Side-chain replacements in a nanobody designed against ribosomal protein bS16

The target is bS16, a protein of the bacterial small ribosomal subunit. Its site consists mainly of strands and adjoining loops, with part of a helix at one edge, and mixes exposed hydrophobic side chains with charged ones.

Target sequence: MATVIRLTRMGRKKKPFYRIVVTDSRKRRDGGWIESIGFYNPLANPVVVKFDAERLSYWKGVGAKMSERVEKLTK

Starting nanobody (VHH) sequence: QLQLVESGGGLVQAGGSLRLSCTASGSTGNMGWFRQGPGKEREFVAYILWRGGSPYYADSVKGRFTISRDNAKNTLYLQMNSLKSEDTAVYYCAADDASRRSFYDVWGKGTRVTVSS

The two are predicted to dock like this:
């Protein structure tokens, strides 16, 4: 399965804001996605990660892999 | 293709209030507001997950701005209170295309908010 859960940037490099998305692992980050399940704001203090736990669990259960950054953020 | 249309921008005195609206032409997932002030980079303002959960705000607007959505009307709102001159910006609505076959996020063309002293 080539499905991966990864971050995509919505904000600018100096003002980053990320979505947590389910996508095809072979596409570059500027490609489409299957589902957007949450967000990550690295500029918040403390940093904020919020996501739909039910959707995350579903995709993990069907074999989707998480990127290293997403794994660390959702532990 | 999903389209987003913002409205409600205008000129307002500092300390005043405005309510922005963003109407979507079709199904959306998560939605949010971003803004770009004169000579600045576009920045995050507020975000709301489609499946519930508390809305999330940038620290600079927390306590003054309220994001909400009306799913029956496919409309996202931003209630802006206690406005300050630094809130002057073009405000953009952004949404996940719920049909999920789009290459990109969907963004509106923006609505201008000017806060005068």
């Amino acid at each position: 399965m080539a499905t991966v859960i990864r971050l995509t940037r919505m904000g600018r490099k100096k003002k980053p804001f990320y979505r947590i998305v389910v996508t095809d692992s072979r596409k570059r980050r500027d490609g489409g996605w299957i589902e957007s399940i949450g967000f990550y704001n690295p500029l918040a203090n403390p940093v904020v990660v919020k996501f739909d736990a039910e959707r995350l669990s579903y995709w993990k259960g069907v074999g989707a892999k998480m990127s290293e950054r997403v794994e660390k953020l959702t532990k | 293709q999903l389209q987003l249309v913002e409205s409600g921008g205008g000129l307002v005195q500092a300390g005043g209030s405005l309510r922005l609206s963003c109407t979507a032409s079709g199904s959306t997932g998560n939605m949010g507001w971003f803004r770009q002030g004169p000579g600045k980079e576009r920045e995050f303002v507020a975000y709301i997950l489609w499946r519930g959960g508390s809305p999330y705000y940038a620290d600079s607007v927390k306590g003054r701005f309220t994001i909400s959505r009306d799913n029956a009307k496919n409309t996202l709102y931003l209630q802006m209170n206690s406005l300050k001159s630094e809130d002057t910006a073009v405000y953009y609505c952004a949404a996940d295309d719920a049909s999920r076959r789009s290459f990109y996020d969907v963004w509106g063309k923006g609505t201008r908010v000017t806060v005068s002293s």

Numbering runs sequentially along each chain and follows no antibody scheme. In the starting complex, binder Phe34, Phe44, Tyr47 and Tyr56 cover a patch formed by target Met10, Phe17 and Phe39, while binder Asp96 and Asp105 form salt bridges with target Arg19.

Nothing here is measured in a laboratory: the structures are predicted, and each effect is judged by a computed score for the interface. Every replacement is made in the binder, and each design is built from and compared with the reference, the best design so far.

1. The first design carries p.Ser102Leu in the third complementarity-determining region (CDR3), where serine only grazes target Gly32. It is superior by the score and becomes the reference. Leu102 lies against target Gly32, Trp33 and Ile34, and neighbouring binder Phe103 gains a main-chain hydrogen bond with target Trp33. The larger nonpolar side chain probably helps settle the loop along this strand.

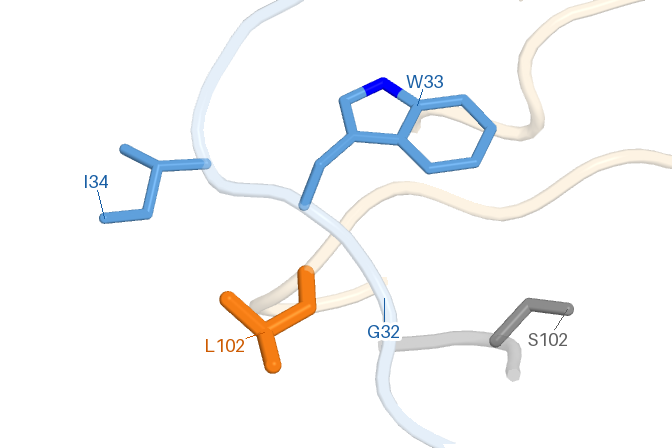
The p.Ser102Leu replacement beside target Gly32, Trp33 and Ile34, with the old side chain gray, the new one orange and target residues blue. Only one of the repeated predictions is pictured each time, with dashes for its possible hydrogen bonds; the description keeps to bonds found in a majority of the models.

2. In CDR2, p.Ser54Leu replaces a serine whose backbone hydrogen-bonds to target Lys50. The change is predicted to be strongly deleterious and is dropped. No reliable pose emerges, so the new contacts are unknown, although a small polar residue may suit this glycine-rich turn better than leucine.

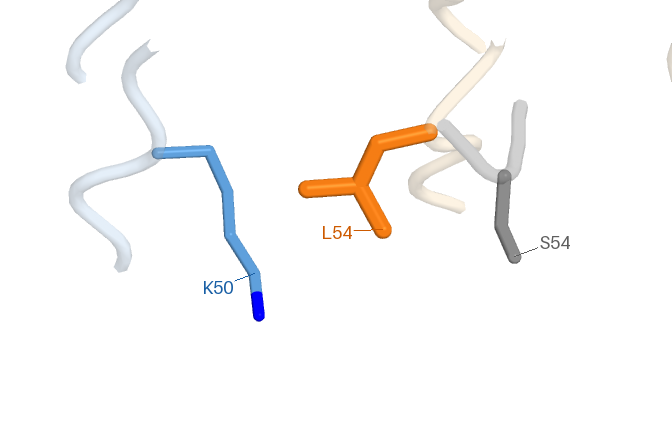
The p.Ser54Leu replacement with target Lys50.

3. The replacement p.Pro55Ile alters the adjacent proline, which has no consistent contact with the target. This design is inferior by the score, and proline stays. Isoleucine also finds no steady partner, and a contact gained between binder Leu49 and target Gly38 does not explain the result. Proline's restricted backbone may help shape the loop.

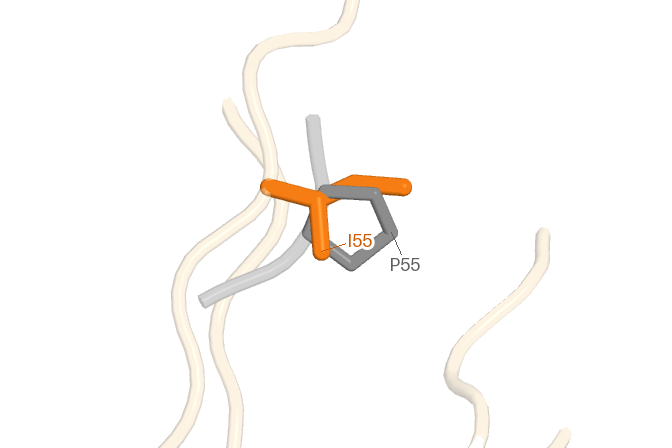
The p.Pro55Ile replacement, with no target residue near enough to draw.

4. With p.Tyr47Trp, a larger ring replaces the tyrosine resting on target Met10, Phe17 and Phe39. The replacement is predicted to be deleterious and is not kept. Tryptophan retains these partners and reaches target Arg19, but binder Glu41 loses its packing against target Arg12 and Lys14. The added bulk may shift the framework, so that a local gain costs contacts elsewhere.

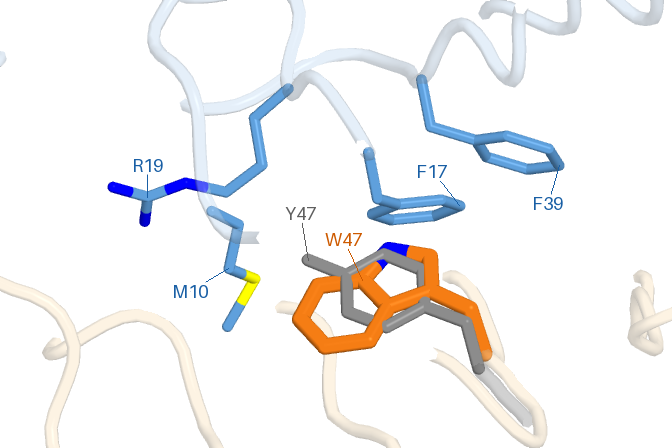
The p.Tyr47Trp replacement among target Met10, Phe17, Arg19 and Phe39.

5. In CDR3, p.Tyr104Gly removes a ring that lies over target Gly32. The result is inferior by the score, leaving the reference unchanged. Gly104 only brushes target Arg19 and Trp33. A glycine in the target exposes backbone that a flat ring can cover, and losing this cover, or loosening the binder loop, is the likely cost.

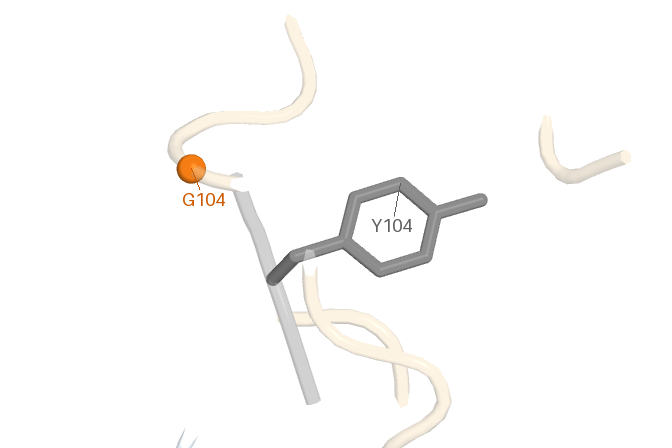
The p.Tyr104Gly replacement, with no target residue within drawing distance.

6. The replacement p.Leu49Phe puts an aromatic ring where leucine contacts target Phe39 and Lys50. It is predicted to be strongly deleterious, and leucine is retained. The binder can no longer be placed with confidence. Both residues are hydrophobic, which suggests that the difficulty lies in the size or rigidity of the ring.

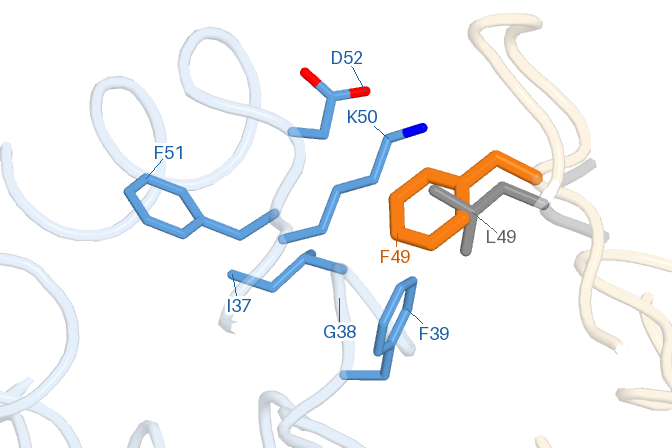
The p.Leu49Phe replacement near target Gly38, Phe39, Lys50 and Phe51.

7. This design combines p.Gly53His/p.Asp96Gly/p.Phe103Tyr. Binder Gly53 lightly touches target Lys50, Asp96 pairs with target Arg19 and contacts target Trp33, and Phe103 lies along target Trp33 and Ile34. The combination is far inferior by the score and is discarded. It yields no dependable pose. Removal of the salt bridge is a plausible cause, but the three effects cannot be separated.

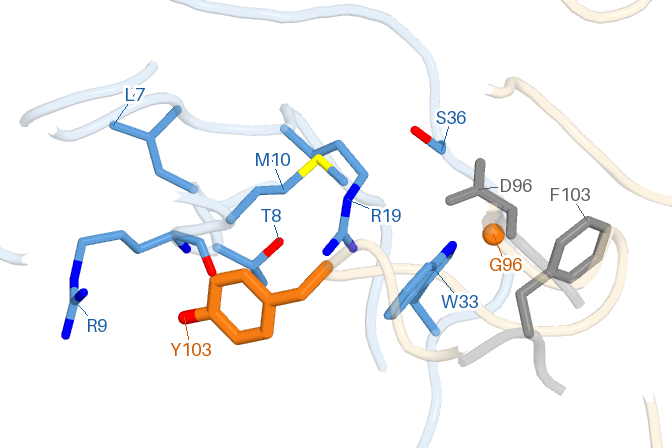
The p.Asp96Gly/p.Phe103Tyr replacements near target Met10, Arg19, Trp33 and Ser36.

8. On its own, p.Phe103Asn replaces the ring that contacts target Trp33 and Ile34 with a small amide. The design is inferior by the score and is set aside. Asparagine keeps the main-chain bond and packing with target Trp33, but trades packing on target Ile34 for a hydrogen bond to its backbone. That bond apparently does not repay the lost nonpolar surface.

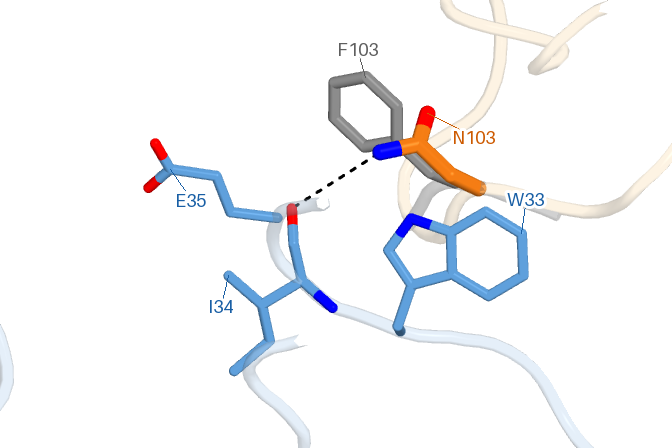
The p.Phe103Asn replacement beside target Trp33, Ile34 and Glu35.

9. In p.Ser54Gln/p.Ala94Arg/p.Tyr104Leu, the original serine bonds through its backbone to target Lys50, the alanine just reaches target Met10, and the tyrosine covers target Gly32. The set is predicted to be strongly deleterious, so the reference stands. The pose is too uncertain to interpret. A long, charged arginine may fit poorly near the hydrophobic patch, though either other replacement could contribute.

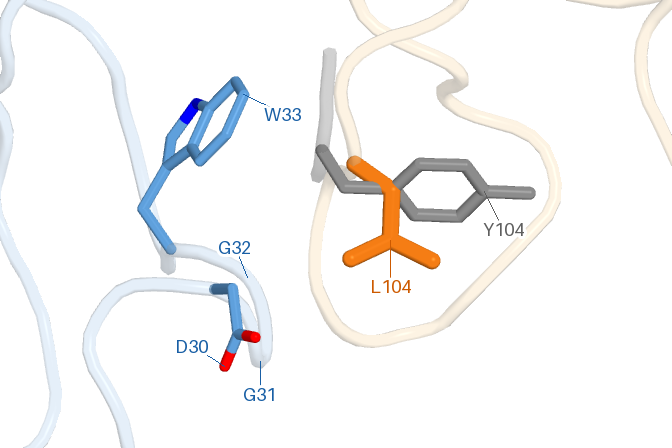
The p.Tyr104Leu replacement with target Asp30, Gly31, Gly32 and Trp33.

10. The next design is p.Arg51Tyr/p.Tyr104Met/p.Asp105Trp. Binder Arg51 lies against target Arg55, Tyr104 covers target Gly32, and Asp105 pairs with target Arg19 while touching target Trp33. It is far inferior by the score and is not carried forward. No trustworthy complex is predicted. Exchanging a salt-bridging acid for a bulky ring may be costly, but this design does not isolate that change.

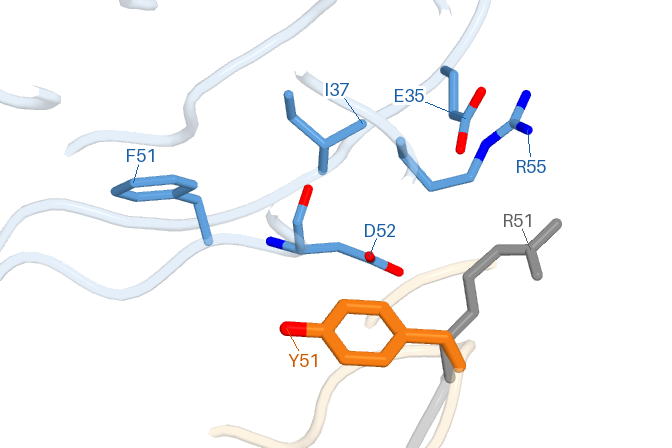
The p.Arg51Tyr replacement near target Glu35, Asp52 and Arg55.

11. In CDR1, p.Asn30His replaces an asparagine that hydrogen-bonds to target Ser36. It is predicted to be strongly deleterious, and asparagine remains. Histidine bonds to the backbone of target Ser36 and Gly38 and contacts target Ser36 and Ile37. Meanwhile, binder Glu41 and Arg42 lose their packing with target Arg12, as does binder Glu43 with target Lys15. Accommodating the ring may tilt the binder away from that basic loop.

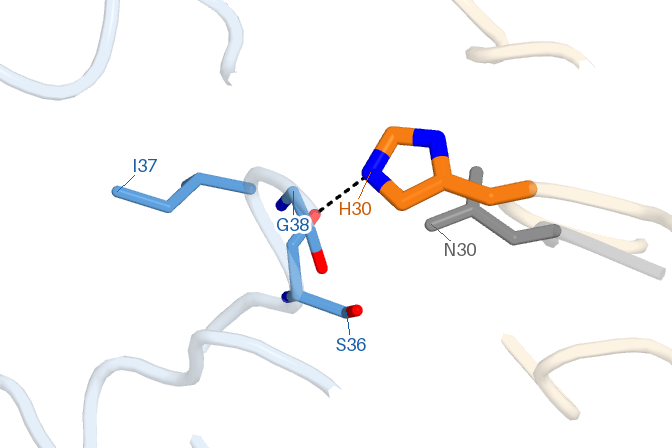
The p.Asn30His replacement beside target Ser36, Ile37 and Gly38.

12. Three CDR3 residues change in p.Arg101Pro/p.Phe103Trp/p.Asp105Glu. The arginine has no steady partner, the phenylalanine lies along target Trp33 and Ile34, and the aspartate pairs with target Arg19 and touches target Trp33. The design is superior by the score and becomes the reference. Pro101 only skims target Ile34. Trp103 keeps the earlier contacts, extends to target Glu35 and Ser36, and hydrogen-bonds to the backbone of target Ile34. Glu105 both pairs with and packs against target Arg19. Wider coverage and a stiffer loop may outweigh losses elsewhere, including the bond from binder Asn30 to target Ser36, but no single replacement can be credited.

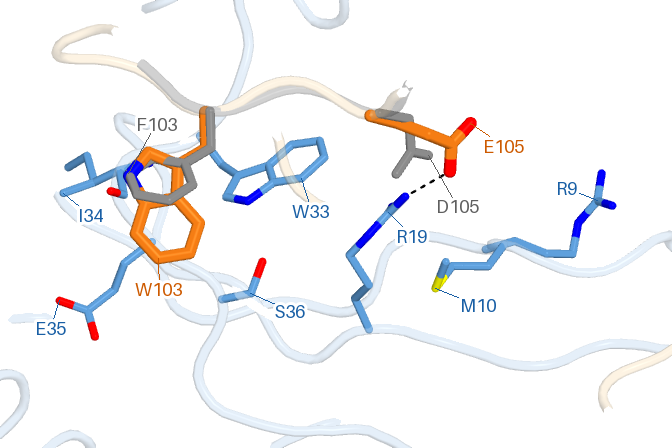
The p.Phe103Trp/p.Asp105Glu replacements with target Arg19 and Trp33 through Ser36.

13. The set p.Leu49Phe/p.Ala98Val/p.Glu105Asp alters a leucine now resting on target Gly38 and Phe39, an alanine without a steady partner, and the glutamate paired with target Arg19. It is far inferior by the score and is dropped. Binder Phe49 meets target Ile37, Gly38 and Asp52 but leaves target Phe39, and binder Arg51 loses its salt bridge to target Glu54. Val98 finds no partner, while Asp105 keeps the bridge to target Arg19. Given design 6, the phenylalanine is the likeliest cause.

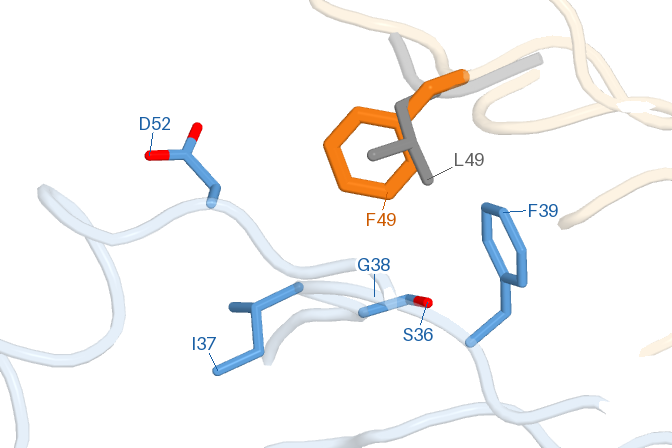
The p.Leu49Phe replacement near target Ile37, Gly38, Phe39 and Asp52.

14. With p.Leu49Met, an unbranched side chain replaces the same leucine on target Gly38 and Phe39. The replacement is predicted to be beneficial, and this design becomes the reference. Methionine has the same partners, and binder Asp96 regains contact with target Trp33. The contacts alone explain little, but a flexible chain may follow this surface more closely than branched leucine or rigid phenylalanine.

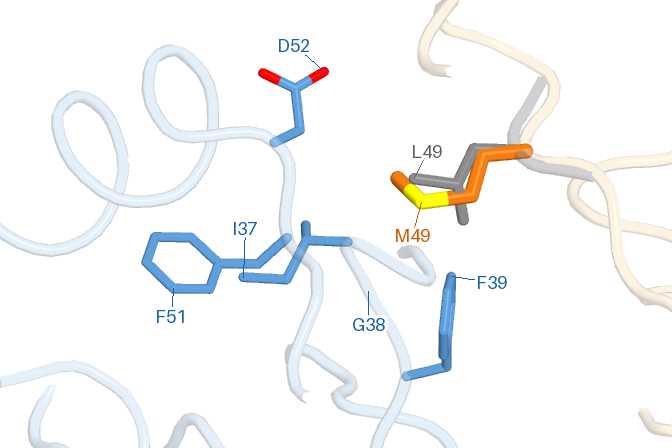
The p.Leu49Met replacement near target Ile37, Gly38, Phe39 and Phe51.

15. The reversion p.Trp103Phe shrinks the ring that spans target Trp33 through Ser36. It is predicted to be neutral, so the reference keeps tryptophan. Phenylalanine reaches less far and lacks the bond to target Ile34, yet preserves the main-chain bond to target Trp33 and packs against both residues. Binder Asn30 bonds to target Ser36 in place of binder Asp96. Either ring seems sufficient here, which cautions against crediting tryptophan alone for design 12.

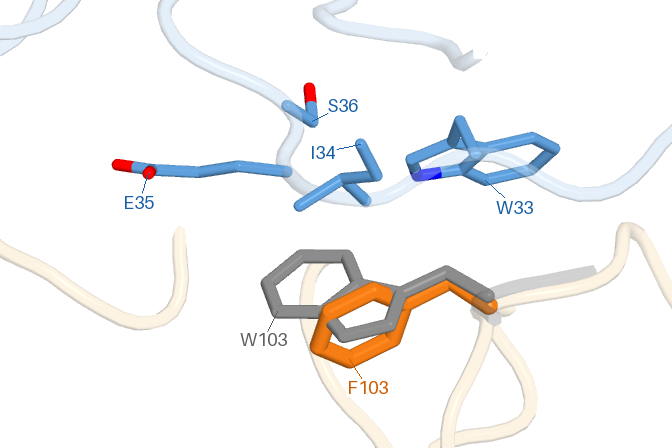
The p.Trp103Phe replacement beside target Trp33, Ile34, Glu35 and Ser36.

16. In p.Leu102Ser/p.Trp103Phe/p.Glu105Leu, the same tryptophan changes along with the leucine on target Trp33 and Ile34 and the glutamate paired with target Arg19. The design is far inferior by the score and is discarded. Ser102 bonds to target Lys27 and touches target Gly32, Phe103 packs only against target Trp33, and Leu105 contacts target Met10, Arg19 and Trp33 without a salt bridge. Since p.Trp103Phe alone is neutral, the cost probably comes from lost packing at 102, lost charge at 105, or both.

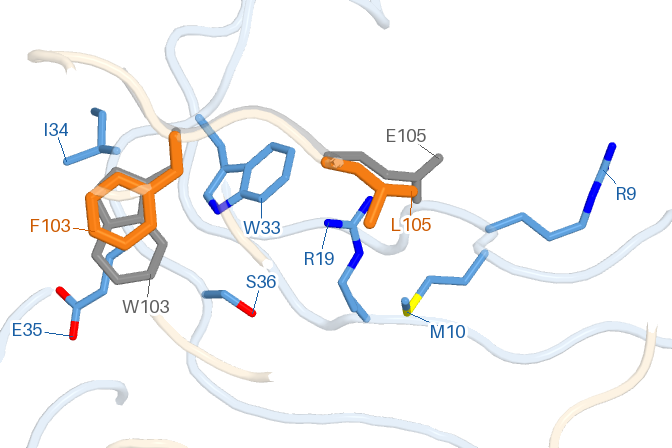
The p.Trp103Phe/p.Glu105Leu replacements near target Met10, Arg19, Trp33 and Ile34.

17. The design p.Met49Phe/p.Trp103Tyr/p.Tyr104Arg changes the residues covering, respectively, target Gly38 and Phe39, target Trp33 through Ser36, and target Gly31 and Gly32. It is predicted to be strongly deleterious and is not adopted. Phe49 keeps methionine's partners, Tyr103 holds only target Trp33, and Arg104 makes glancing contact with target Asp30, Gly32 and Trp33. Designs 5 and 6 suggest that both the ring lost at 104 and the ring added at 49 contribute, though their shares are unknown.

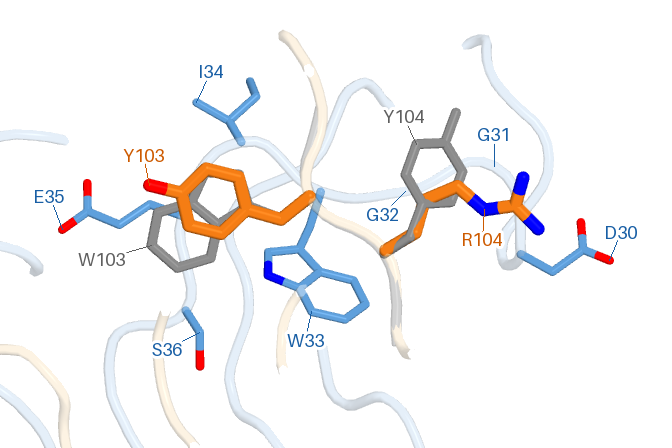
The p.Trp103Tyr/p.Tyr104Arg replacements along target Asp30 through Ser36.

The best design overall is design 14, which carries p.Leu49Met/p.Arg101Pro/p.Ser102Leu/p.Phe103Trp/p.Asp105Glu. It is far superior to the starting nanobody by the score, and its interface is predicted with confidence.

Final sequence: QLQLVESGGGLVQAGGSLRLSCTASGSTGNMGWFRQGPGKEREFVAYIMWRGGSPYYADSVKGRFTISRDNAKNTLYLQMNSLKSEDTAVYYCAADDASRPLWYEVWGKGTRVTVSS

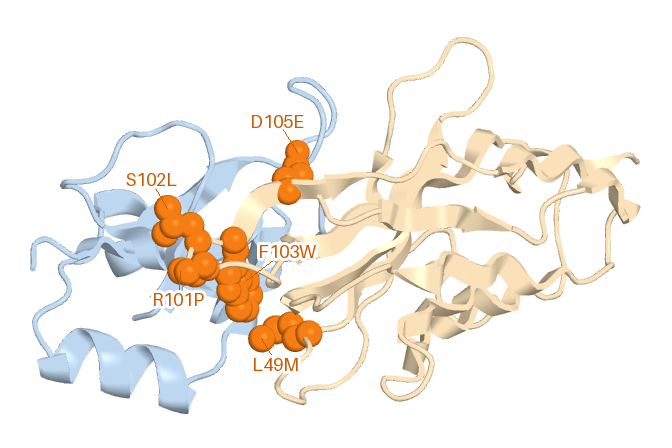
The whole final complex, with the target pale blue, the binder pale orange and the side chains that differ from the start as orange spheres.

Against bS16, the predictions favor a CDR3 that lies along target Gly31 through Ser36 and forms a main-chain hydrogen bond with target Trp33. The preferred binder residues are a nonpolar leucine at 102, tryptophan or phenylalanine at 103, and tyrosine at 104 over the target's glycines. Acids at binder 96 and 105 pair with target Arg19, although the evidence for them, as for proline at 101, comes from combined replacements. At binder 49, flexible methionine is favored over leucine against target Gly38 and Phe39.

The rest of the modelled interface rests on binder Phe34, Phe44, Tyr47 and Tyr56 over target Met10, Phe17 and Phe39, flanked by salt bridges from binder Glu43 to target Lys15 and from binder Arg51 to target Asp52 and Glu54. In the binder, the predictions favor keeping Ser54 and Pro55, and avoiding phenylalanine at 49, small residues at 103 or 104, histidine at 30 and tryptophan at 47. The last two add local contacts while the binder loses others at the target's basic loop, so each replacement is best judged across the whole interface.